User: The target is an Smr domain-containing protein from Mycoplasma.

Target sequence: MRKLDLHGLTESEAIGKIQMALYSFEQNYDDEIEIITGFGSGRLKAVLEDELYRSGFRWHHRNGNKGSYIITK

Starting nanobody, numbered sequentially like the target: QVQLVETGGGLVQPGGSLRLSCAASGFTFSSYFMGWARQVPGKGLEWVSYISPGGFTAYQDSVKGRFTISRDNAKSTVYLQMNSLKPEDTAVYYCATVDPWSTDPSGGKSWGQGTQVTVSS

This is the structural model for those sequences.
């Protein structure tokens, strides 16, 4: 399972990384990916959830960890 | 060895245009995500735009609608067309390989010295 860790990225960097990762996920046969935001101010979580909403991928938190998003097609 | 050579920078007035080029060698260019980043004076490195092998593009909000990334796989070259330039676009611009699954800002260790873009009256 591919993993993208967004810790330490600016919101601008995170948006670009998320878009490229979701594009890559759509183009391959992986069943799921993980994106990690951490818990900071919640800015990266908001960015990711907005991108996921627009993309239409389904997601849930890994084992209740609200800093971890498991994304499925 | 991977080499990336940026050209096309210069001094331009606000509202002007520039086209940056990045000549790549030493790797299978057509298989790589590519991108542009910029180093703004007094600030850190920030990504500007990305392009996939198949031509899917992404832009940071501050440049969306003004900048266009493109690639020519036959020439192993990435371009950044910059229109409606503003003083805040003043920076050293670097091209880089991009790994969509890596947090490394460079995506690799091989980029050139960058090309200076200065937007000033």
């Amino acid at each position: 399972m591919r993993k993208l860790d967004l810790h330490g990225l600016t919101e601008s960097e995170a948006i670009g990384k998320i878009q490229m990762a979701l594009y890559s996920f759509e183009q391959n046969y992986d069943d799921e990916i993980e994106i990690i935001t951490g818990f900071g101010s919640g800015r990266l979580k908001a960015v990711l959830e907005d991108e996921l909403y627009r993309s239409g991928f389904r997601w849930h938190h890994r084992n209740g960890n609200k800093g971890s998003y498991i994304i499925t097609k | 060895q991977v080499q990336l050579v940026e050209t096309g920078g210069g001094l331009v007035q606000p509202g002007g245009s520039l086209r940056l080029s990045c000549a790549a060698s030493g790797f299978t260019f057509s298989s790589y995500f590519m991108g542009w980043a910029r180093q703004v004076p007094g600030k850190g490195l920030e990504w500007v735009s990305y392009i996939s092998p198949g031509g899917f593009t992404a832009y940071q909000d501050s440049v969306k609608g003004r900048f266009t990334i493109s690639r020519d796989n036959a020439k192993s070259t990435v371009y950044l067309q910059m229109n409606s330039l503003k003083p805040e676009d003043t920076a050293v611009y670097y091209c880089a390989t991009v790994d969509p699954w890596s947090t490394d800002p460079s995506g690799g260790k091989s980029w050139g010295q960058g090309t200076q873009v200065t937007v000033s009256s």

Advisor: All structures and effects on binding here are computed predictions, not laboratory measurements.

User: The first candidate is D104S in the binder's CDR3, where D104 grazes the target's K17. What happens?

Advisor: Predicted binding is essentially unchanged. S104 makes a backbone hydrogen bond with K17, which needs no particular side chain. The starting design stays.

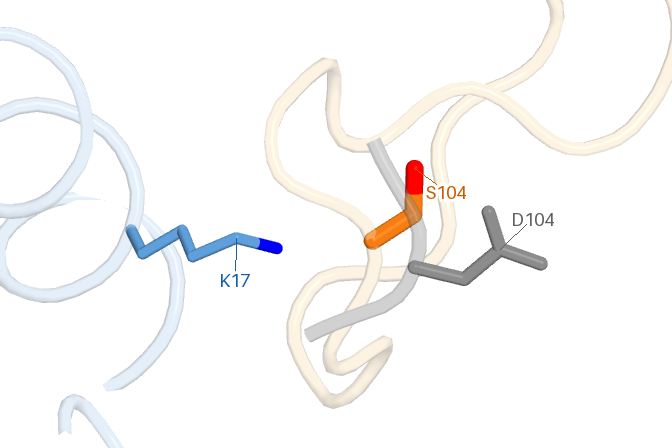
D104S near K17, with the old side chain gray, the new one orange and the target blue. Each close-up shows one of several predicted models, with close polar atoms joined by dashes; only those that persist from model to model count as bonds in the text.

User: What about F33L in CDR1 with S52T and F56W in CDR2? All three original residues touch the target's Y23; F33 and F56 also meet M20, and F56 reaches Q19.

Advisor: This candidate underperforms in silico and is dropped. The model cannot place it reliably, leaving the cause unclear.

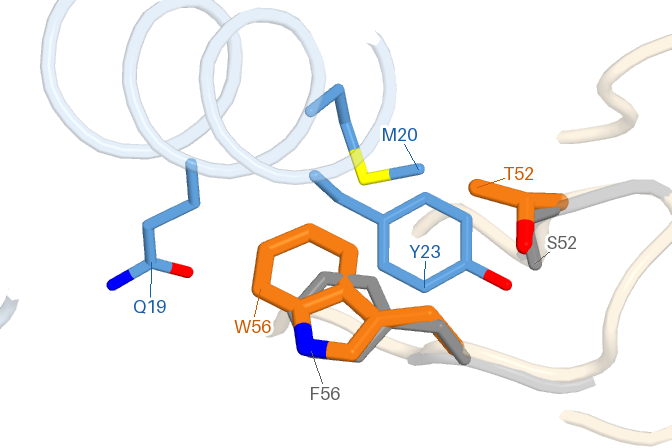
F56W and S52T near Q19, M20 and Y23, overlaid on the earlier pose.

User: And F33Y, Y50E and F56I? Beside those phenylalanines, CDR2's Y50 rests against the target's G16 and M20.

Advisor: They are expected to hurt and are not kept. The binding position becomes uncertain, perhaps because two rings covering the greasy M20 are gone.

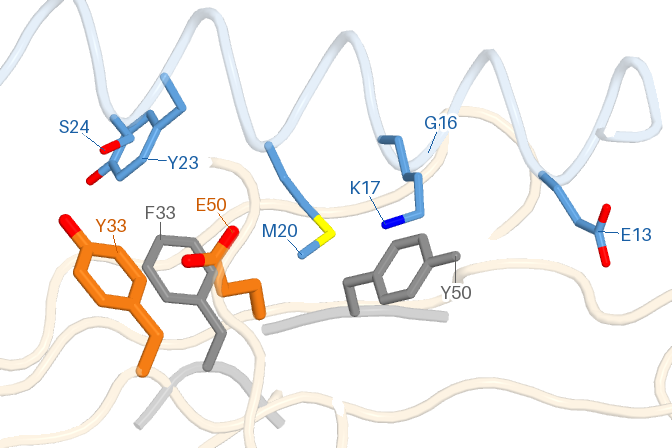
F33Y and Y50E near E13, G16, K17, M20, Y23 and S24.

User: What does F33L do alone, at the contact with the target's M20 and Y23?

Advisor: It is predicted to bind more weakly, with no dependable arrangement, so F33 stays. Leucine probably covers this helical patch less well than a flat ring.

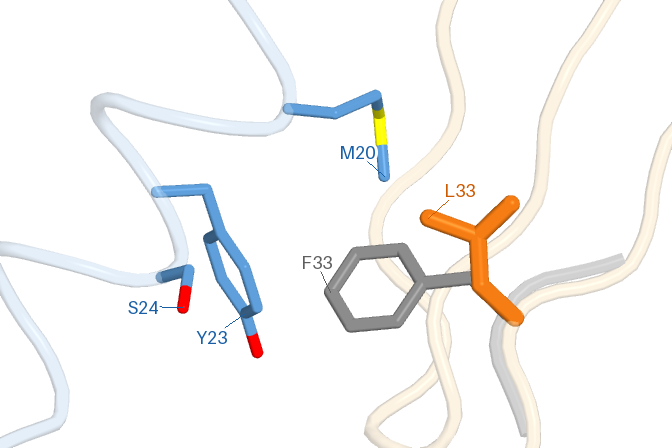
F33L near M20, Y23 and S24, overlaid on the earlier pose.

User: Next come F33Y, Y50R and W101V. Positions 33 and 50 flank the target's M20, while CDR3's W101 touches its R2, L4, A21, F25 and I33 and hydrogen-bonds to S24.

Advisor: The combination is expected to reduce affinity and is discarded. Its placement is unresolved. Valine may leave the tryptophan's pocket underfilled, but any of the edits could contribute.

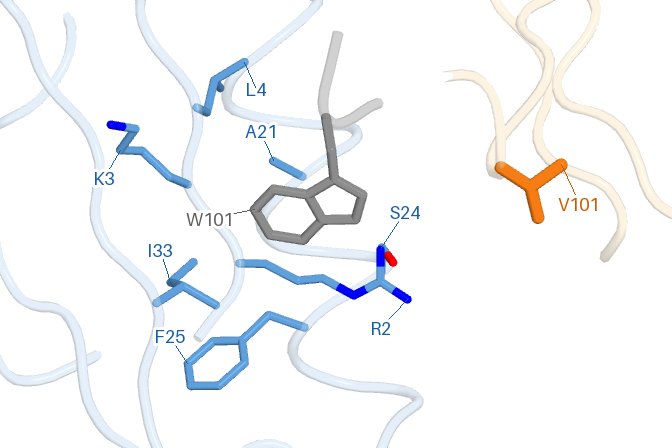
W101V near R2, K3, L4, A21, S24, F25 and I33, overlaid on the earlier pose.

User: How about A58V, W101F and T103N? CDR2's A58 brushes the target's Q19 and M20, W101 fills that pocket, and T103 touches the target's D5.

Advisor: This candidate outperforms in silico and becomes the best design so far. V58 sits more fully against Q19 and M20, F101 contacts R2, K3, L4, A21 and I33, and N103 stays on D5. Closer hydrophobic contact may help, though no edit is isolated.

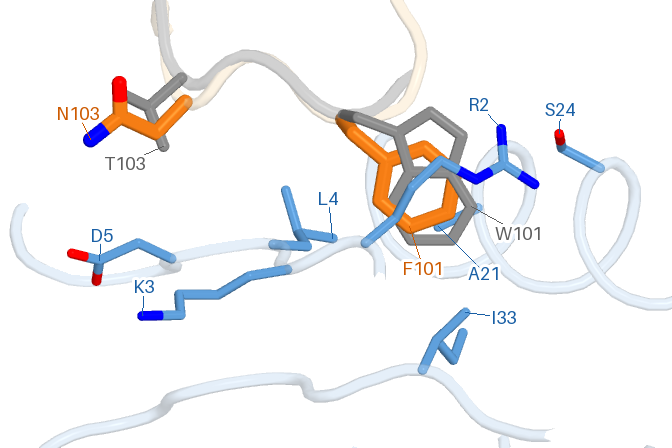
W101F and T103N near R2, K3, L4, D5, A21, S24 and I33.

User: From there, what about F101E and N103S, at the pocket and the target's D5?

Advisor: They are expected to hurt badly and are dropped. No trustworthy complex emerges; burying a charge among nonpolar residues is a plausible cause.

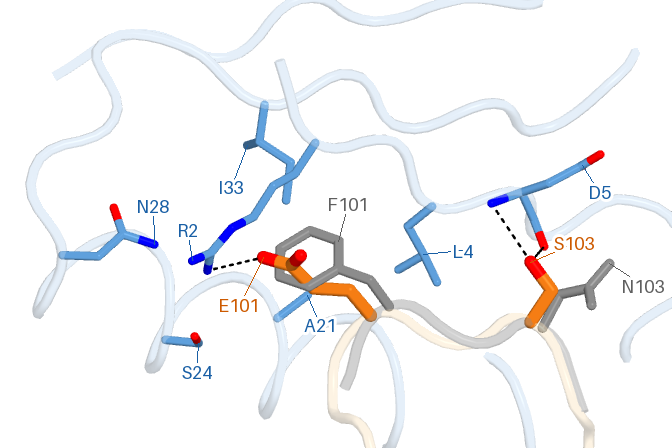
F101E and N103S near R2, L4, D5, A21, S24, N28 and I33.

User: And P100D, P105R and G107E in CDR3? P100 touches the target's M20, P105 meets L9 and E13, and G107 skims K17.

Advisor: This candidate is predicted to bind far more weakly, so it is set aside. Its docking is uncertain. Replacing two prolines and a glycine with charged residues may disturb the loop's shape.

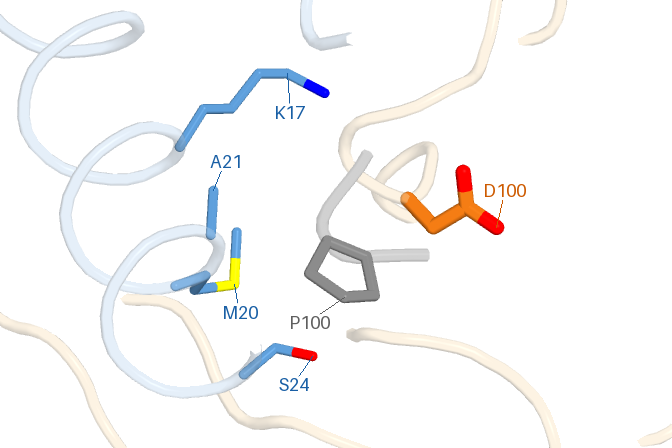
P100D near K17, M20, A21 and S24.

User: What about G54D and S102D? CDR2's G54 hardly reaches the target's Y23, and S102 has a backbone hydrogen bond with K17.

Advisor: The pair is expected to enhance affinity and is carried forward. D54 lies against Y23 and hydrogen-bonds to it, D102 only grazes K17, and N103 gains a hydrogen bond to the backbone of the target's D5. Either new bond could contribute.

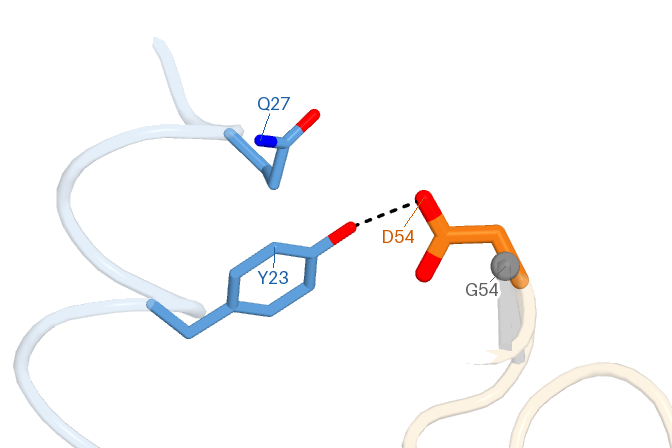
G54D near Y23 and Q27.

User: Next is F101V alone, where the ring contacts the target's R2, K3, L4, A21 and I33.

Advisor: It underperforms heavily in silico, so F101 stays. Valine loses K3 and L4, suggesting it is too short. The binder's V98 gains the target's M20, but F56 leaves it, and framework W47 loses the target's S12.

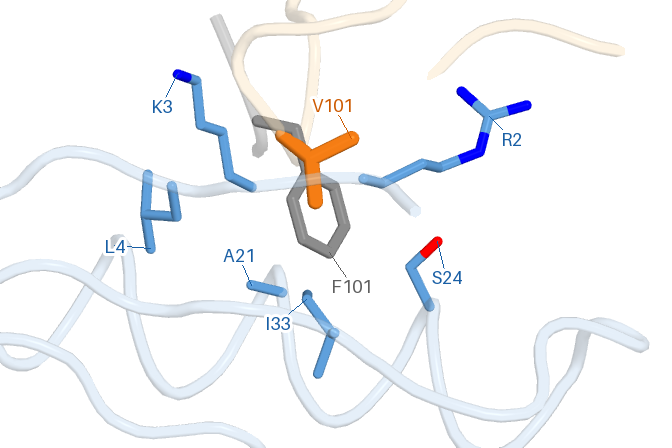
F101V near R2, K3, L4, A21, S24 and I33.

User: How do I51R, D99Q and F101D fare? CDR2's I51 brushes the target's M20, D99 has a backbone hydrogen bond with K17, and F101 occupies the pocket.

Advisor: They are expected to reduce affinity sharply and are not kept. The model finds no convincing fit. A charge in the pocket is again suspect, though the other edits may matter.

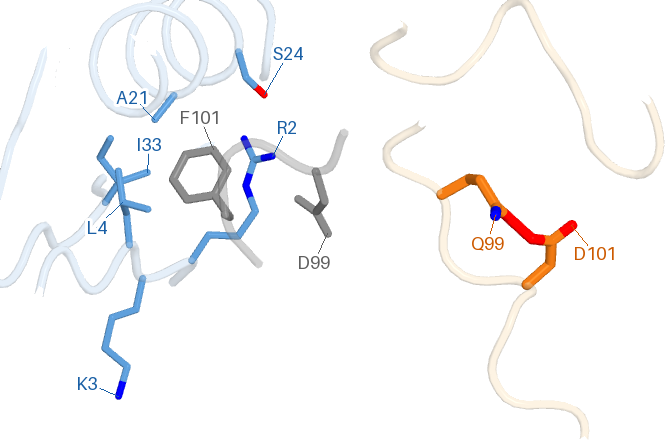
F101D and D99Q near R2, K3, L4, A21, S24 and I33, overlaid on the earlier pose.

User: What about F33W? F33 now touches the target's M20 and S24.

Advisor: It is predicted to bind more tightly and becomes the best design so far. W33 spans M20 and Y23 and hydrogen-bonds to S24, while V98 meets M20 and F56 and V58 leave it. Unlike leucine, tryptophan offers a broad ring and a hydrogen-bond donor, which likely suit this patch.

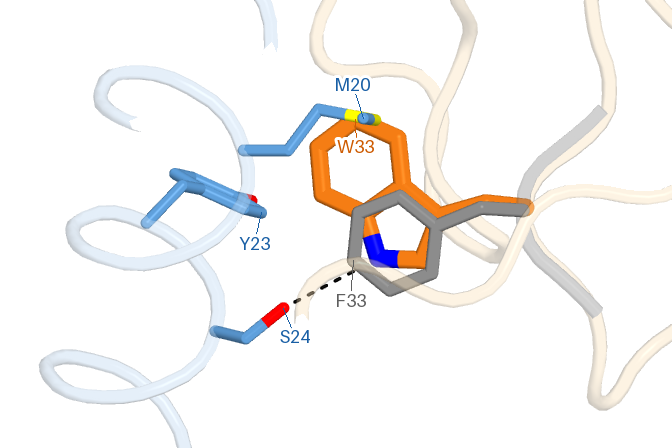
F33W near M20, Y23 and S24.

User: And F101Q, with F101 against the target's R2, L4, A21 and I33?

Advisor: A much weaker interaction is predicted, and the edit is dropped. Q101 keeps only R2, so even an uncharged polar group seems unsuited to the pocket. D104 replaces D99 in bonding to the target's K17, and P105 reaches L9, without making up the loss.

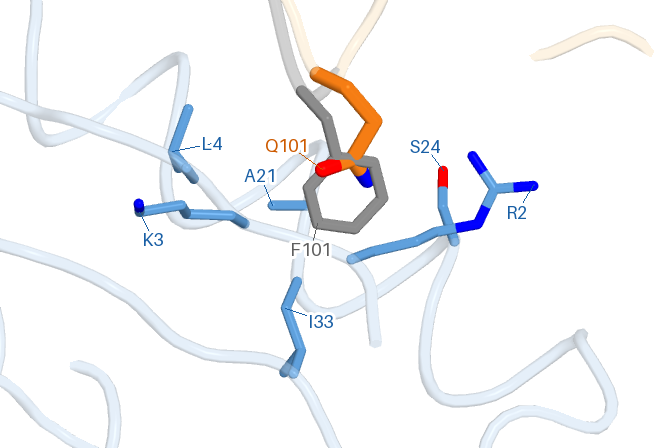
F101Q near R2, K3, L4, A21, S24 and I33.

User: What does F56Y do, where F56 leans on the target's Y23?

Advisor: It performs about the same in silico, so F56 stays. Y56 keeps that contact, and its hydroxyl apparently adds little.

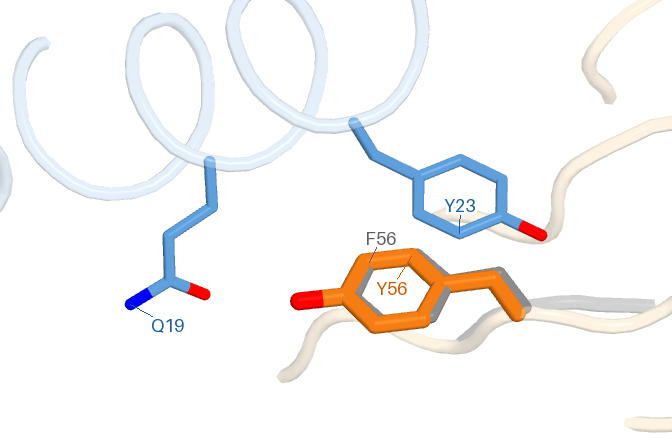
F56Y near Q19 and Y23.

User: How about S52D, D54R and N103F? S52 and D54 touch the target's Y23, and N103 its D5, with hydrogen bonds from D54 and N103.

Advisor: This candidate is predicted to bind much more weakly and is discarded. Its position cannot be established, though bulky replacements may disrupt both hydrogen bonds.

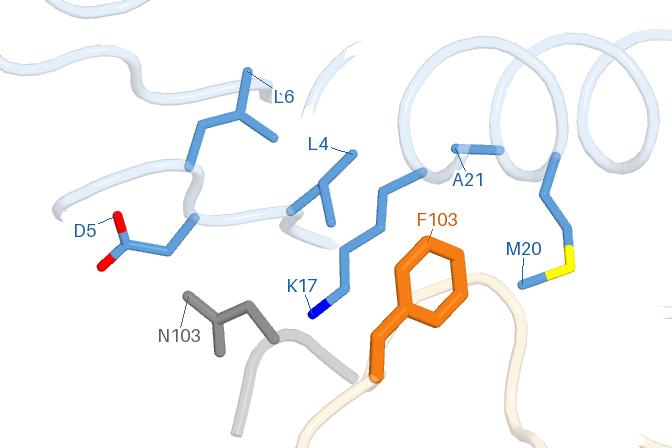
N103F near L4, D5, L6, K17, M20 and A21.

User: And D99N with D102N? Both aspartates have backbone hydrogen bonds with the target's K17, and D99 forms a salt bridge with R2.

Advisor: No real change in affinity is expected, so neither is adopted. Those bonds disappear: N99 skims K17 and M20, and N102 skims K3. F101 gains the target's S24, perhaps compensating.

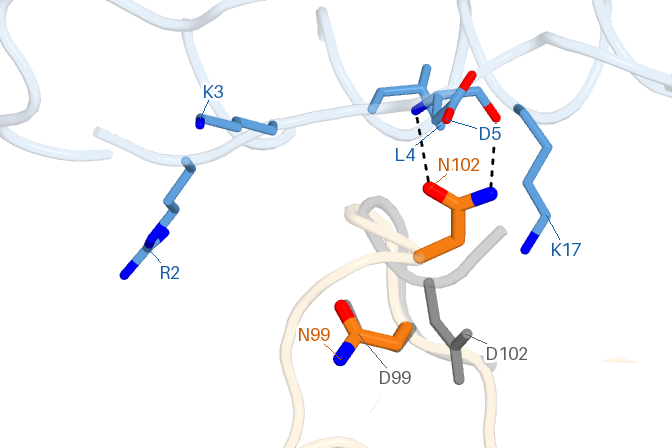
D99N and D102N near R2, K3, L4, D5 and K17.

User: What about D99N alone, at that link to the target's R2 and K17?

Advisor: It is expected to help and is kept. N99 loses the salt bridge but retains the K17 bond. D102 now pairs backbone to backbone with the target's K3, touches L4 and hydrogen-bonds to D5's backbone. Removing the charge may let the loop settle along this strand, a benefit that D102N appears to cancel.

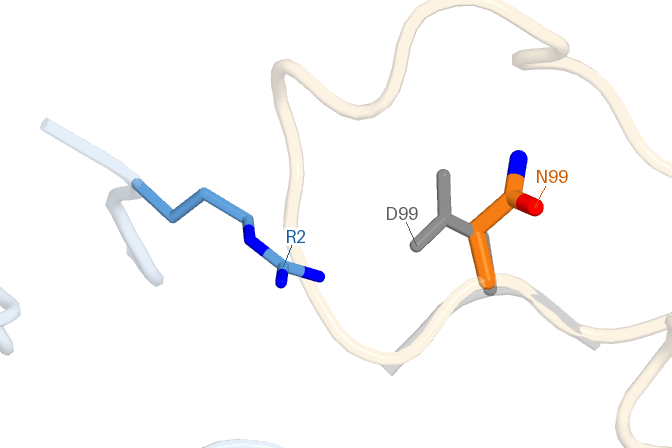
D99N near R2.

User: Which design is best overall?

Advisor: That last candidate, carrying F33W, G54D, A58V, D99N, W101F, S102D and T103N. It is predicted to bind far more tightly than the start, with a confidently modelled interface.

Final sequence: QVQLVETGGGLVQPGGSLRLSCAASGFTFSSYWMGWARQVPGKGLEWVSYISPDGFTVYQDSVKGRFTISRDNAKSTVYLQMNSLKPEDTAVYYCATVNPFDNDPSGGKSWGQGTQVTVSS

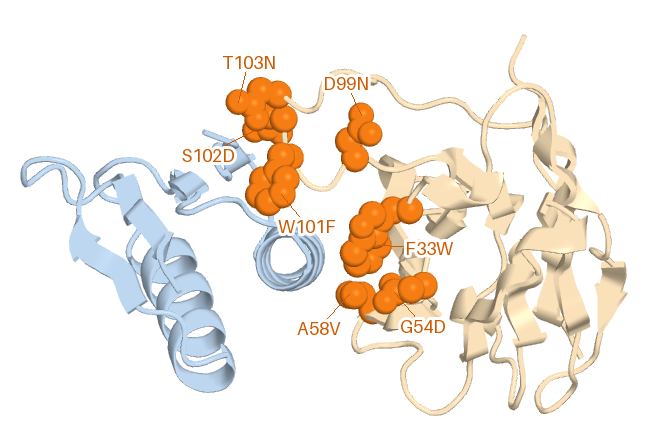
The final complex, with the target pale blue, the binder pale orange and changed side chains as orange spheres.

User: What does this target want from a binder?

Advisor: The predictions favor aromatic rings at two sites: tryptophan at binder position 33, over the target's M20, Y23 and S24, and phenylalanine at 101, in the pocket around A21 and I33. Y50, V98 and P100 also cover M20, while D54 and either phenylalanine or tyrosine at 56 meet Y23.

In CDR3, they favor neutral N99 with D102 retained, letting D102 and N103 hydrogen-bond to the backbone of the target's first residues while D104 pairs with its R2.

They argue against leucine at 33 and small or polar side chains at 101. Charges at 50, 100 or 101 also look risky, though these appear only alongside other edits.